# Fitting a minibinder to a charged site on a DUF1456 protein

How does an acidic helix settle onto a surface where arginines and lysines crowd around hydrophobic side chains? Charges need partners, and nonpolar groups need cover. That is the problem posed by this site on a DUF1456 family protein from Lentisphaera.

Target sequence: MTHNDVLRRLRFTLNINNEAIIELCEKGGRTVSEQVLDQYLKREDDEDYVECSAKDCEAFLDGVILWKRGPRDGDAPKKKLKFDNNMILRKLRIAFELRDTDMLKVLDLADMPISKSELSAFFRNEKHRNYMEVQSQLLRRFMVGLDKYLRQ

Starting binder, 72 residues: RRRRSREEEEEEAETLAMDILLYLQLLGDEDGAKLAEKYANSPEMKEIARLYEEDGMSFNAAVKMFLEIFSQ

Modelled complex:
């Protein structure tokens, strides 16, 4: 699952327009022009497609967190943690205030039920023996389920 | 009231503490973020996590309670 897919899926799920996406990226510390955003929203087989950077995707997710959980404007956050699928999942959890039971329900709605132990493994420290990497397929299914969950 | 296993309490506390850490970093509160890392396994963090997971405490209320307990 690409960073472009994260943007496209959340654009649909949040029912937001390009102006709102640009504003959320700015909240998260990155300026994304309307032209660049249009390129990010293209399908991968489009001539105008541009791969969305990790920094722009993270800024977008941070903007969503700040929009949903707090009113901080304009500051670029200092990040020392990897921006991988585990971090994407965590930021979605924070943004939408998903408790463990909500997270399990989201995956159940996407026909990919997991145990609480499997879920917690995604949020362990990377060096922990029980740490599990979030695979692209799981993240994709989570976002399908999240869309269903939020439309209830 | 349902009883959680010891492992569940620890996992929920560590998970929420890291969420609070990330959130406080986003707000620019590095001192608060360091406290979240330091006290992730504390009895107080376990109780905050219980209130969040079981009693419907909001995330922002959990952050506020965390800071009230550990920021002095």
């Amino acid at each position: 699952m690409t960073h472009n897919d994260v943007l496209r899926r959340l654009r649909f799920t949040l029912n937001i327009n390009n102006e709102a996406i640009i504003e959320l990226c700015e909240k998260g510390g990155r300026t994304v022009s309307e032209q660049v955003l249009d390129q990010y929203l293209k399908r991968e087989d489009d001539e105008d497609y541009v791969e969305c950077s990790a920094k722009d995707c993270e800024a977008f997710l941070d903007g969503v967190i700040l929009w949903k959980r707090g009113p901080r404007d304009g500051d670029a956050p200092k990040k020392k943690l990897k921006f991988d699928n585990n971090m994407i999942l965590r930021k979605l959890r924070i943004a939408f205030e998903l408790r463990d039971t909500d997270m399990l329900k989201v995956l159940d709605l996407a026909d990919m039920p997991i145990s609480k132990s499997e879920l917690s493994a995604f949020f362990r420290n990377e060096k922990h023996r029980n740490y599990m990497e979030v695979q692209s397929q799981l993240l994709r299914r989570f976002m399908v389920g999240l869309d269903k969950y939020l439309r209830q | 009231r349902r009883r959680r296993s010891r492992e569940e309490e620890e996992e929920e506390a560590e998970t929420l503490a890291m969420d609070i850490l990330l959130y406080l970093q986003l707000l620019g509160d590095e001192d608060g973020a360091k406290l979240a890392e330091k006290y992730a396994n504390s009895p107080e963090m376990k109780e905050i996590a219980r209130l969040y997971e079981e009693d419907g405490m909001s995330f922002n209320a959990a952050v506020k309670m965390f800071l009230e307990i550990f920021s002095q």

All structures and binding outcomes here are computed, and none is measured. Each variant is built on, and compared with, the best design so far, called the reference. Mutations are always in the binder.

## 1. E8D

Binder E8, in helix 1, forms a salt bridge with target K116. If the binder carries E8D, does predicted binding get stronger?

No, it stays about the same, and the reference is unchanged. Aspartate keeps the charge on a shorter side chain, but the modelled pose is too uncertain to show whether the bridge survives.

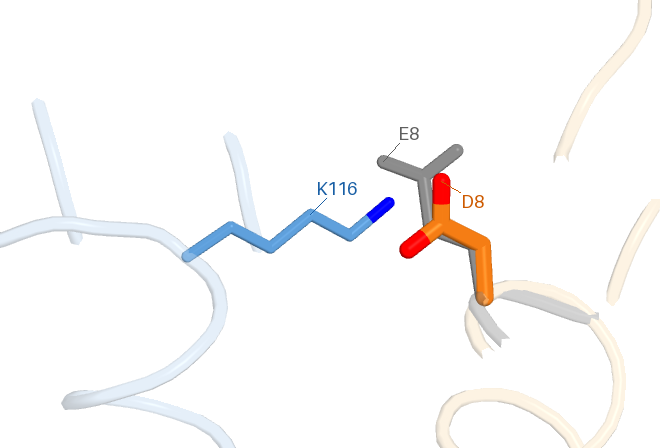
E8D beside target K116, with the old side chain gray, the new one orange and target residues blue, as in all the close-ups. The close-ups each come from a single predicted structure, whose polar contacts are dashed; the text goes by what most predictions agree on, which may be fewer bonds.

## 2. E12S and D19N

In helix 1, E12 packs and pairs with target K116, close to the like-charged D100. D19 bridges to target R90 and R93 and rests on I94. Does E12S with D19N improve predicted binding?

No, it is a regression, and both are dropped. No reliable pose emerges. Removing acids that face basic residues plausibly costs attraction, though their shares cannot be separated.

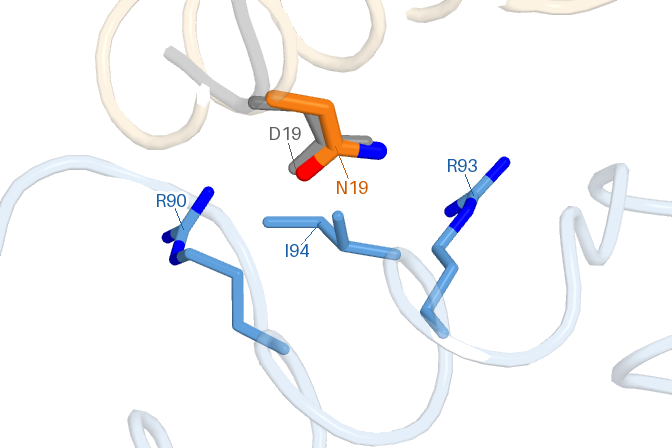
D19N with target R90, R93 and I94.

## 3. E11D

E11, in helix 1, packs against target S120 and hydrogen-bonds to it. Would you expect E11D to destabilise the complex?

No, the complex is likely stabilised, and this variant becomes the reference. D11 gives up the hydrogen bond but keeps the packing and forms a salt bridge with target R124, as does binder E7. The shorter acid seems better placed to meet that arginine.

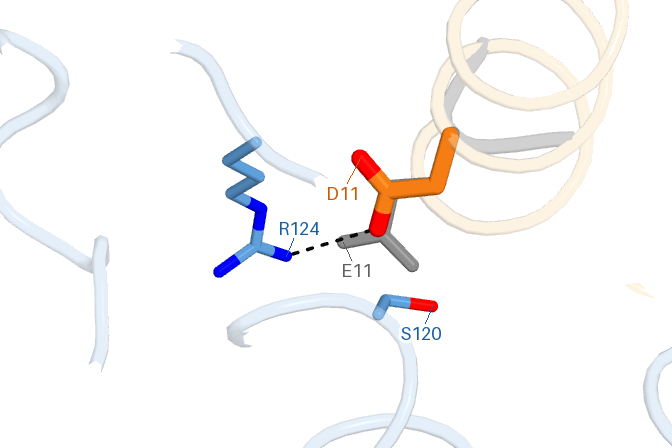
E11D with target S120 and R124.

## 4. Q25Y and Y52A

Q25, in helix 1, grazes target P77 and L81. Y52, in helix 3, lies against target E97 and R99, with a backbone hydrogen bond to R99. Say we introduce Q25Y and Y52A: gain, loss or no real change?

A large predicted loss, so neither is kept. The binder cannot be placed with confidence. Alanine may leave a gap where the ring sat, or the new tyrosine may crowd the target's loop.

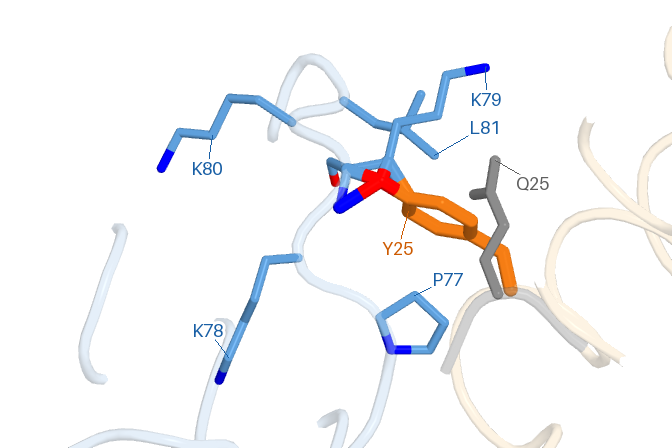
Q25Y beside the target loop from P77 to L81.

## 5. E8Q

In the current reference, E8 only brushes target K116. Does E8Q favour binding or disfavour it?

Neither, the prediction suggests, and the reference stands. Q8 packs on K116 without carrying a charge. Together with E8D, this implies that position 8 is fairly tolerant.

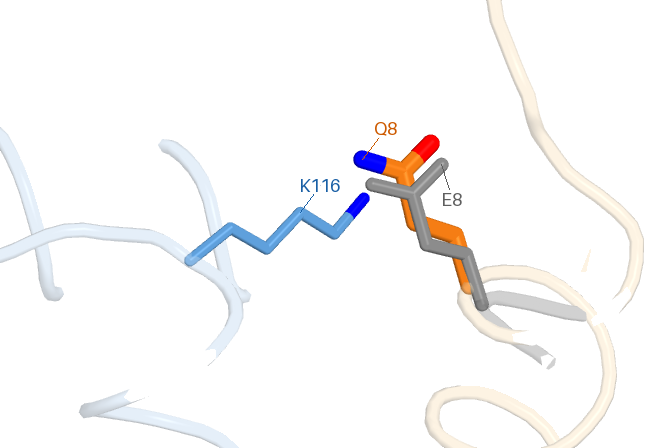
E8Q with target K116.

## 6. T15M and D19M

T15, in helix 1, packs on target F123 and makes a backbone hydrogen bond with R90, one of the arginines paired with D19. What happens to binding with T15M and D19M?

Predicted binding decreases, and the pair is set aside. The pose is uncertain. Methionine cannot replace the salt bridges of D19, and extra length at 15 may add crowding.

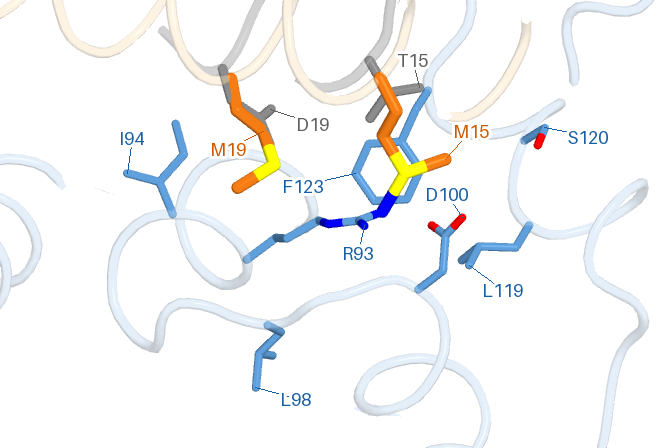
T15M and D19M among target residues including R93, I94 and F123.

## 7. E7A and E12V

E7, in helix 1, pairs with target R124, and E12 with K116. If the binder carries E7A and E12V, is binding predicted to strengthen?

No, it is predicted to weaken, so the reference holds. There is no dependable pose to inspect. Both mutations remove charge pairs, and valine also suits a helix less well than glutamate; any of these could matter.

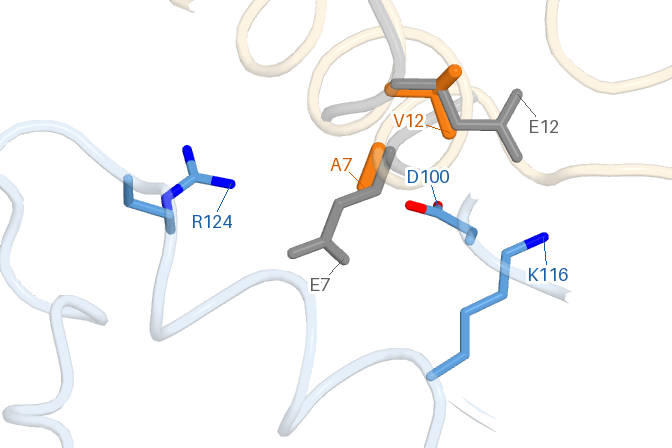
E12V and E7A with target D100, K116 and R124.

## 8. E12R and E53H

Like E12, E53 in helix 3 sits near target D100. It packs on R99 and D100, hydrogen-bonds to the D100 backbone and bridges to R93. Is E12R with E53H an improvement?

No, it is a large predicted regression and is discarded. The model finds no convincing pose. Any relief of repulsion from D100 is perhaps outweighed by setting arginine against K116 and losing the acid beside R93.

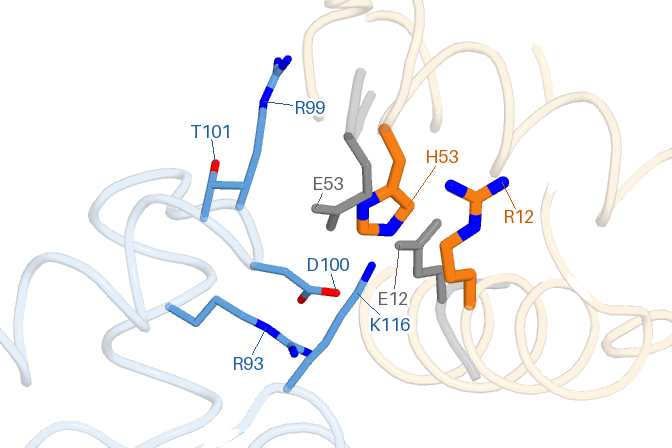
E53H and E12R with target R93, R99, D100, T101 and K116.

## 9. E7R and M18G

E7 has its salt bridge to target R124, while M18, also in helix 1, makes only glancing contact with R90. Would you expect E7R with M18G to destabilise the complex?

No, it is predicted to be more stable, and both mutations enter the reference. R7 has no lasting target contact, and G18 still only grazes R90. These contacts do not explain the gain, but the bridge from position 7 appears dispensable.

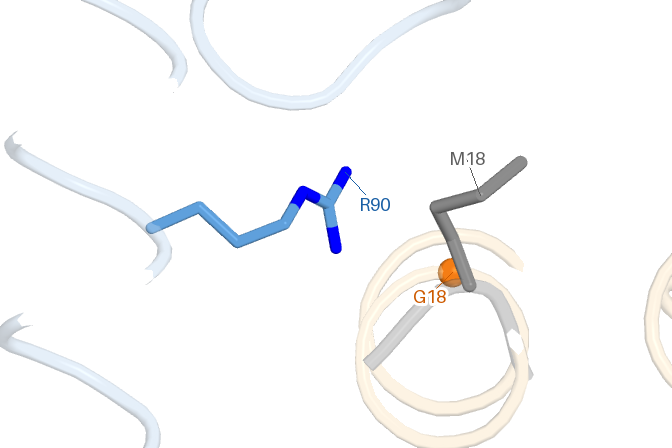
M18G beside target R90.

## 10. T15A and Q25N

T15 now packs on target R93 and F123, alongside its backbone hydrogen bond with R90. Q25 skims P77 and L81. Say we make T15A and Q25N: gain, loss or little change?

A predicted gain, and both are carried forward. A15 makes backbone hydrogen bonds with R90 and R93, and N25 bonds to the backbone of target K79. Binder E14 gains a bond to the target's N125 backbone and F59 packs on R69, while E53 loses its bridge to R93. Smaller side chains may let the helix seat more closely, though neither mutation can be credited alone.

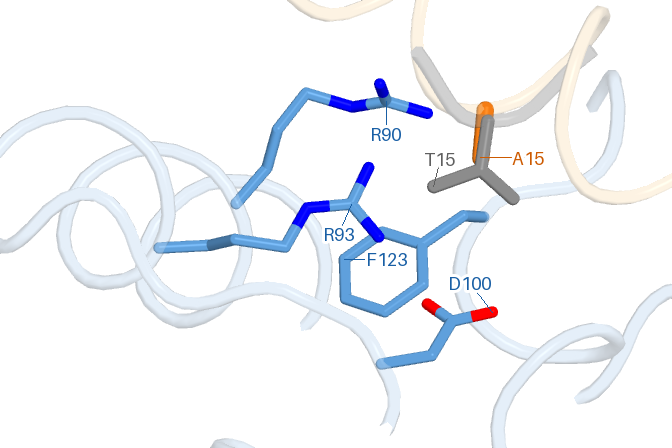
T15A with target R90, R93, D100 and F123.

## 11. D19E

D19 still pairs with target R90 and R93 and packs on I94. Does D19E favour binding or disfavour it?

It strongly disfavours predicted binding, so D19 stays. E19 retains I94 and the bridge to R93 but loses R90, and the backbone bonds of A15 to both arginines disappear. E53 regains R93 and E14 packs on R124, evidently without compensating. Charge alone seems insufficient: an extra methylene probably upsets the arrangement of the arginines.

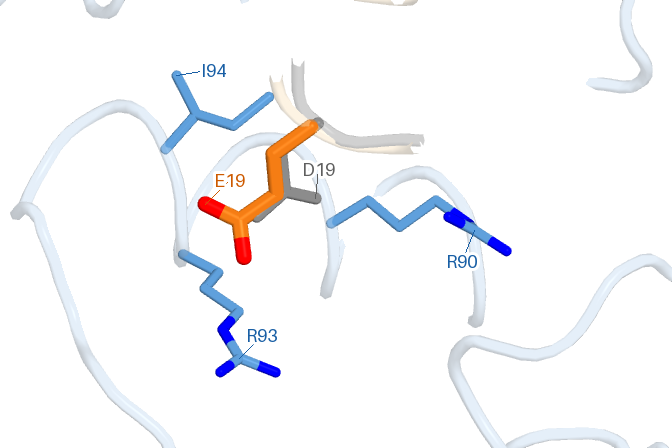
D19E with target R90, R93 and I94.

## 12. R7W and E30K

R7 lies near the like-charged target R124, and E30, in helix 2, has no regular target contact. What happens to binding with R7W and E30K?

Predicted binding falls sharply, and neither is retained. W7 finds no steady partner, K30 just reaches target P77, and binder F59 loses its packing on R69. These small shifts do not account for so large a drop.

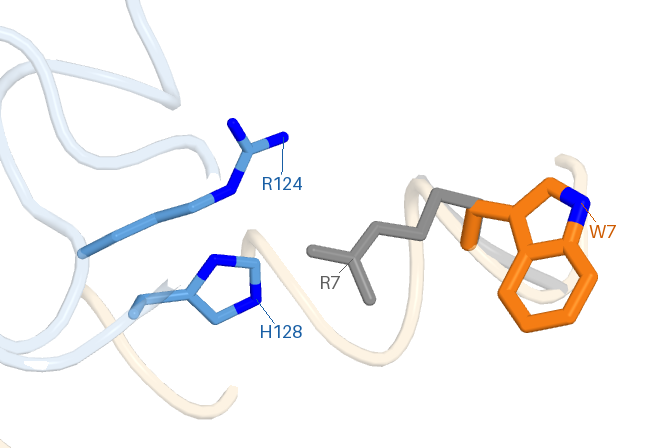
R7W near target R124 and H128.

## 13. L26K

L26, in helix 1, packs against target D62, I65 and L66. If the binder carries L26K, does predicted binding get stronger?

No, it weakens greatly, and leucine stays. No trustworthy pose results. Although D62 offers a possible partner, burying a charge against I65 and L66 probably costs more than pairing could repay.

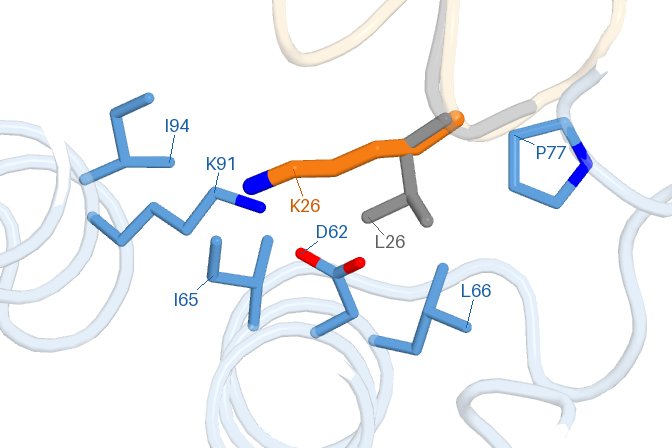
L26K, laid onto the earlier design's pose, near target residues including D62, I65 and L66.

## 14. D19A and G56I

D19 engages target R90, R93 and I94, while G56, in a binder loop, lightly touches R99. Is D19A with G56I an improvement?

No, it is a severe predicted regression, and both are dropped. A19 keeps only I94, I56 has no steady contact, and A15 again loses its backbone bonds. New bridges from binder E53 to R93 and D55 to R99 do not rescue it. The resemblance to D19E points to position 19, though replacing a loop glycine may also hurt.

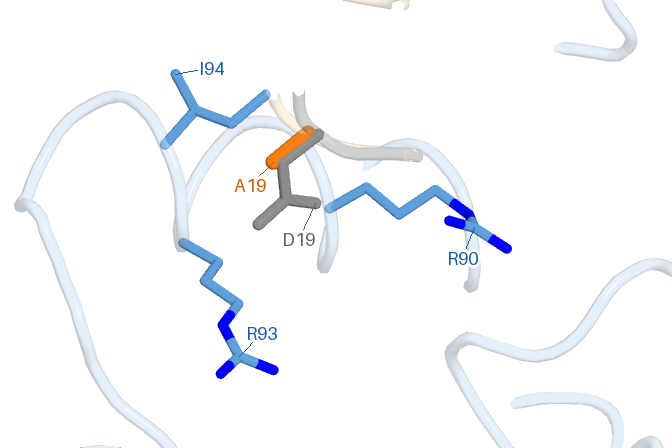
D19A with target R90, R93 and I94.

## 15. D19Y

The carboxylate of D19 sits against target R90 and R93, beside I94. Would you expect D19Y to destabilise the complex?

Yes, it is likely much less stable, and the reference is unchanged. The pose is unresolved. A ring can stack on arginine, but tyrosine is neutral and probably too bulky here.

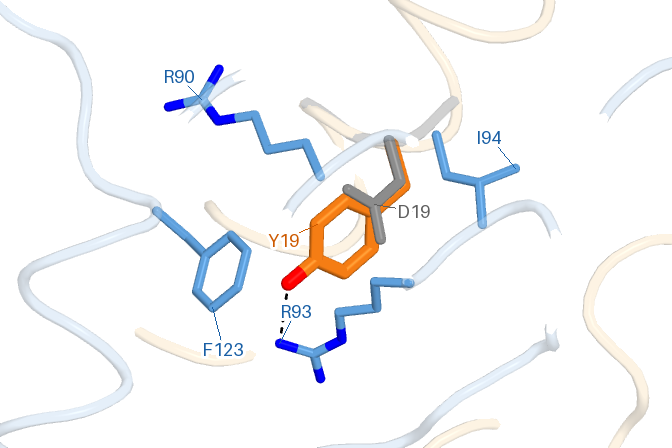
D19Y with target R90, R93, I94 and F123.

## 16. L22V

L22, in helix 1, nestles against target M87, R90, K91 and I94. Say we introduce L22V: gain, loss or no real change?

A large predicted gain, making this the new reference. V22 keeps the same partners. Binder E8 bridges to K116 and E14 packs on R124, while F59 loses R69. The smaller hydrophobe may fit this patch better and let the rest of the helix settle.

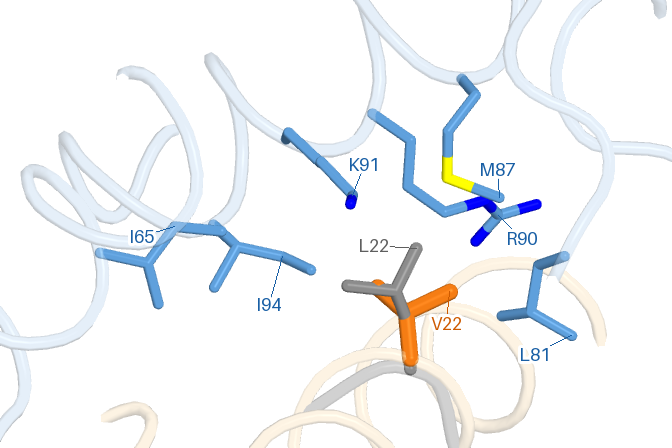
L22V among target residues including M87, R90, K91 and I94.

## 17. L27H and G28W

L27, at the end of helix 1, packs on target P71, and G28, in the following loop, grazes A76. Does L27H with G28W favour binding or disfavour it?

It heavily disfavours predicted binding, so neither is kept. H27 packs on target P77 and L81 and bonds to the P77 backbone, W28 reaches M87, and binder A33 and E37 meet N125. Meanwhile N25 loses K79 and E8 loses K116. Such distant new partners suggest that the added bulk pushes the binder into a different, poorer pose.

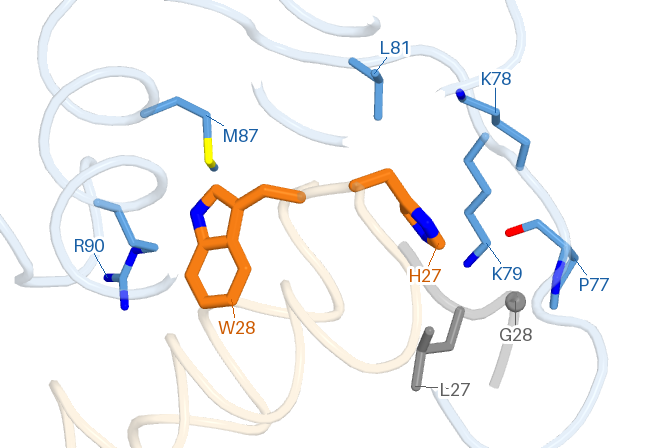
L27H and G28W near target P77, L81, M87 and R90, with the old binder laid onto the new pose.

## What the predictions favour at this site

The best design is variant 16, which carries E7R, E11D, T15A, M18G, L22V and Q25N. It has a confidently modelled interface and is predicted to bind far better than the start.

Final sequence: RRRRSRREEEDEAEALAGDILVYLNLLGDEDGAKLAEKYANSPEMKEIARLYEEDGMSFNAAVKMFLEIFSQ

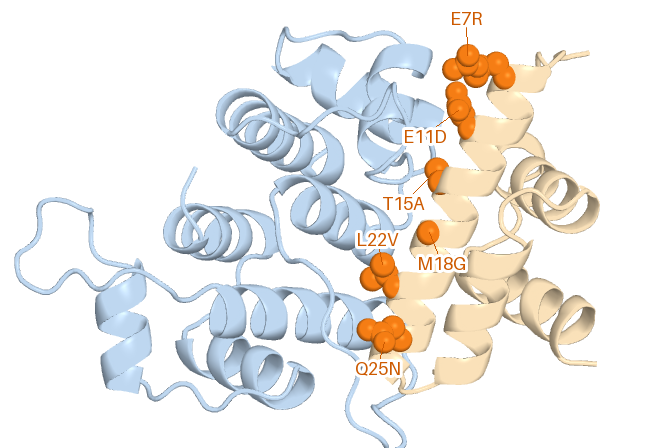
The whole final complex, with the target pale blue, the binder pale orange and side chains that differ from the start as orange spheres.

The predictions favour short, well-placed side chains along helix 1. Aspartate at 19 meets target R90 and R93, and every variant replacing it fares worse, even with glutamate. Aspartate at 11 reaches R124. Valine suits position 22, against M87 and I94, and leucine suits 26, against I65 and L66. Alanine at 15 and asparagine at 25 are favoured as a pair, as are arginine at 7 and glycine at 18. Position 8 accepts aspartate or glutamine.

E12, Y52 and E53 look worth keeping, although each is changed only alongside another mutation. Binder Y23, M57, F59 and N60 contact the target around R69, I94, E97 and R99, but remain untested.

The predictions argue against changing the length or charge at 19, placing lysine at 26, and enlarging 27 and 28 together. At this site, fit appears to matter more than added bulk or new contacts.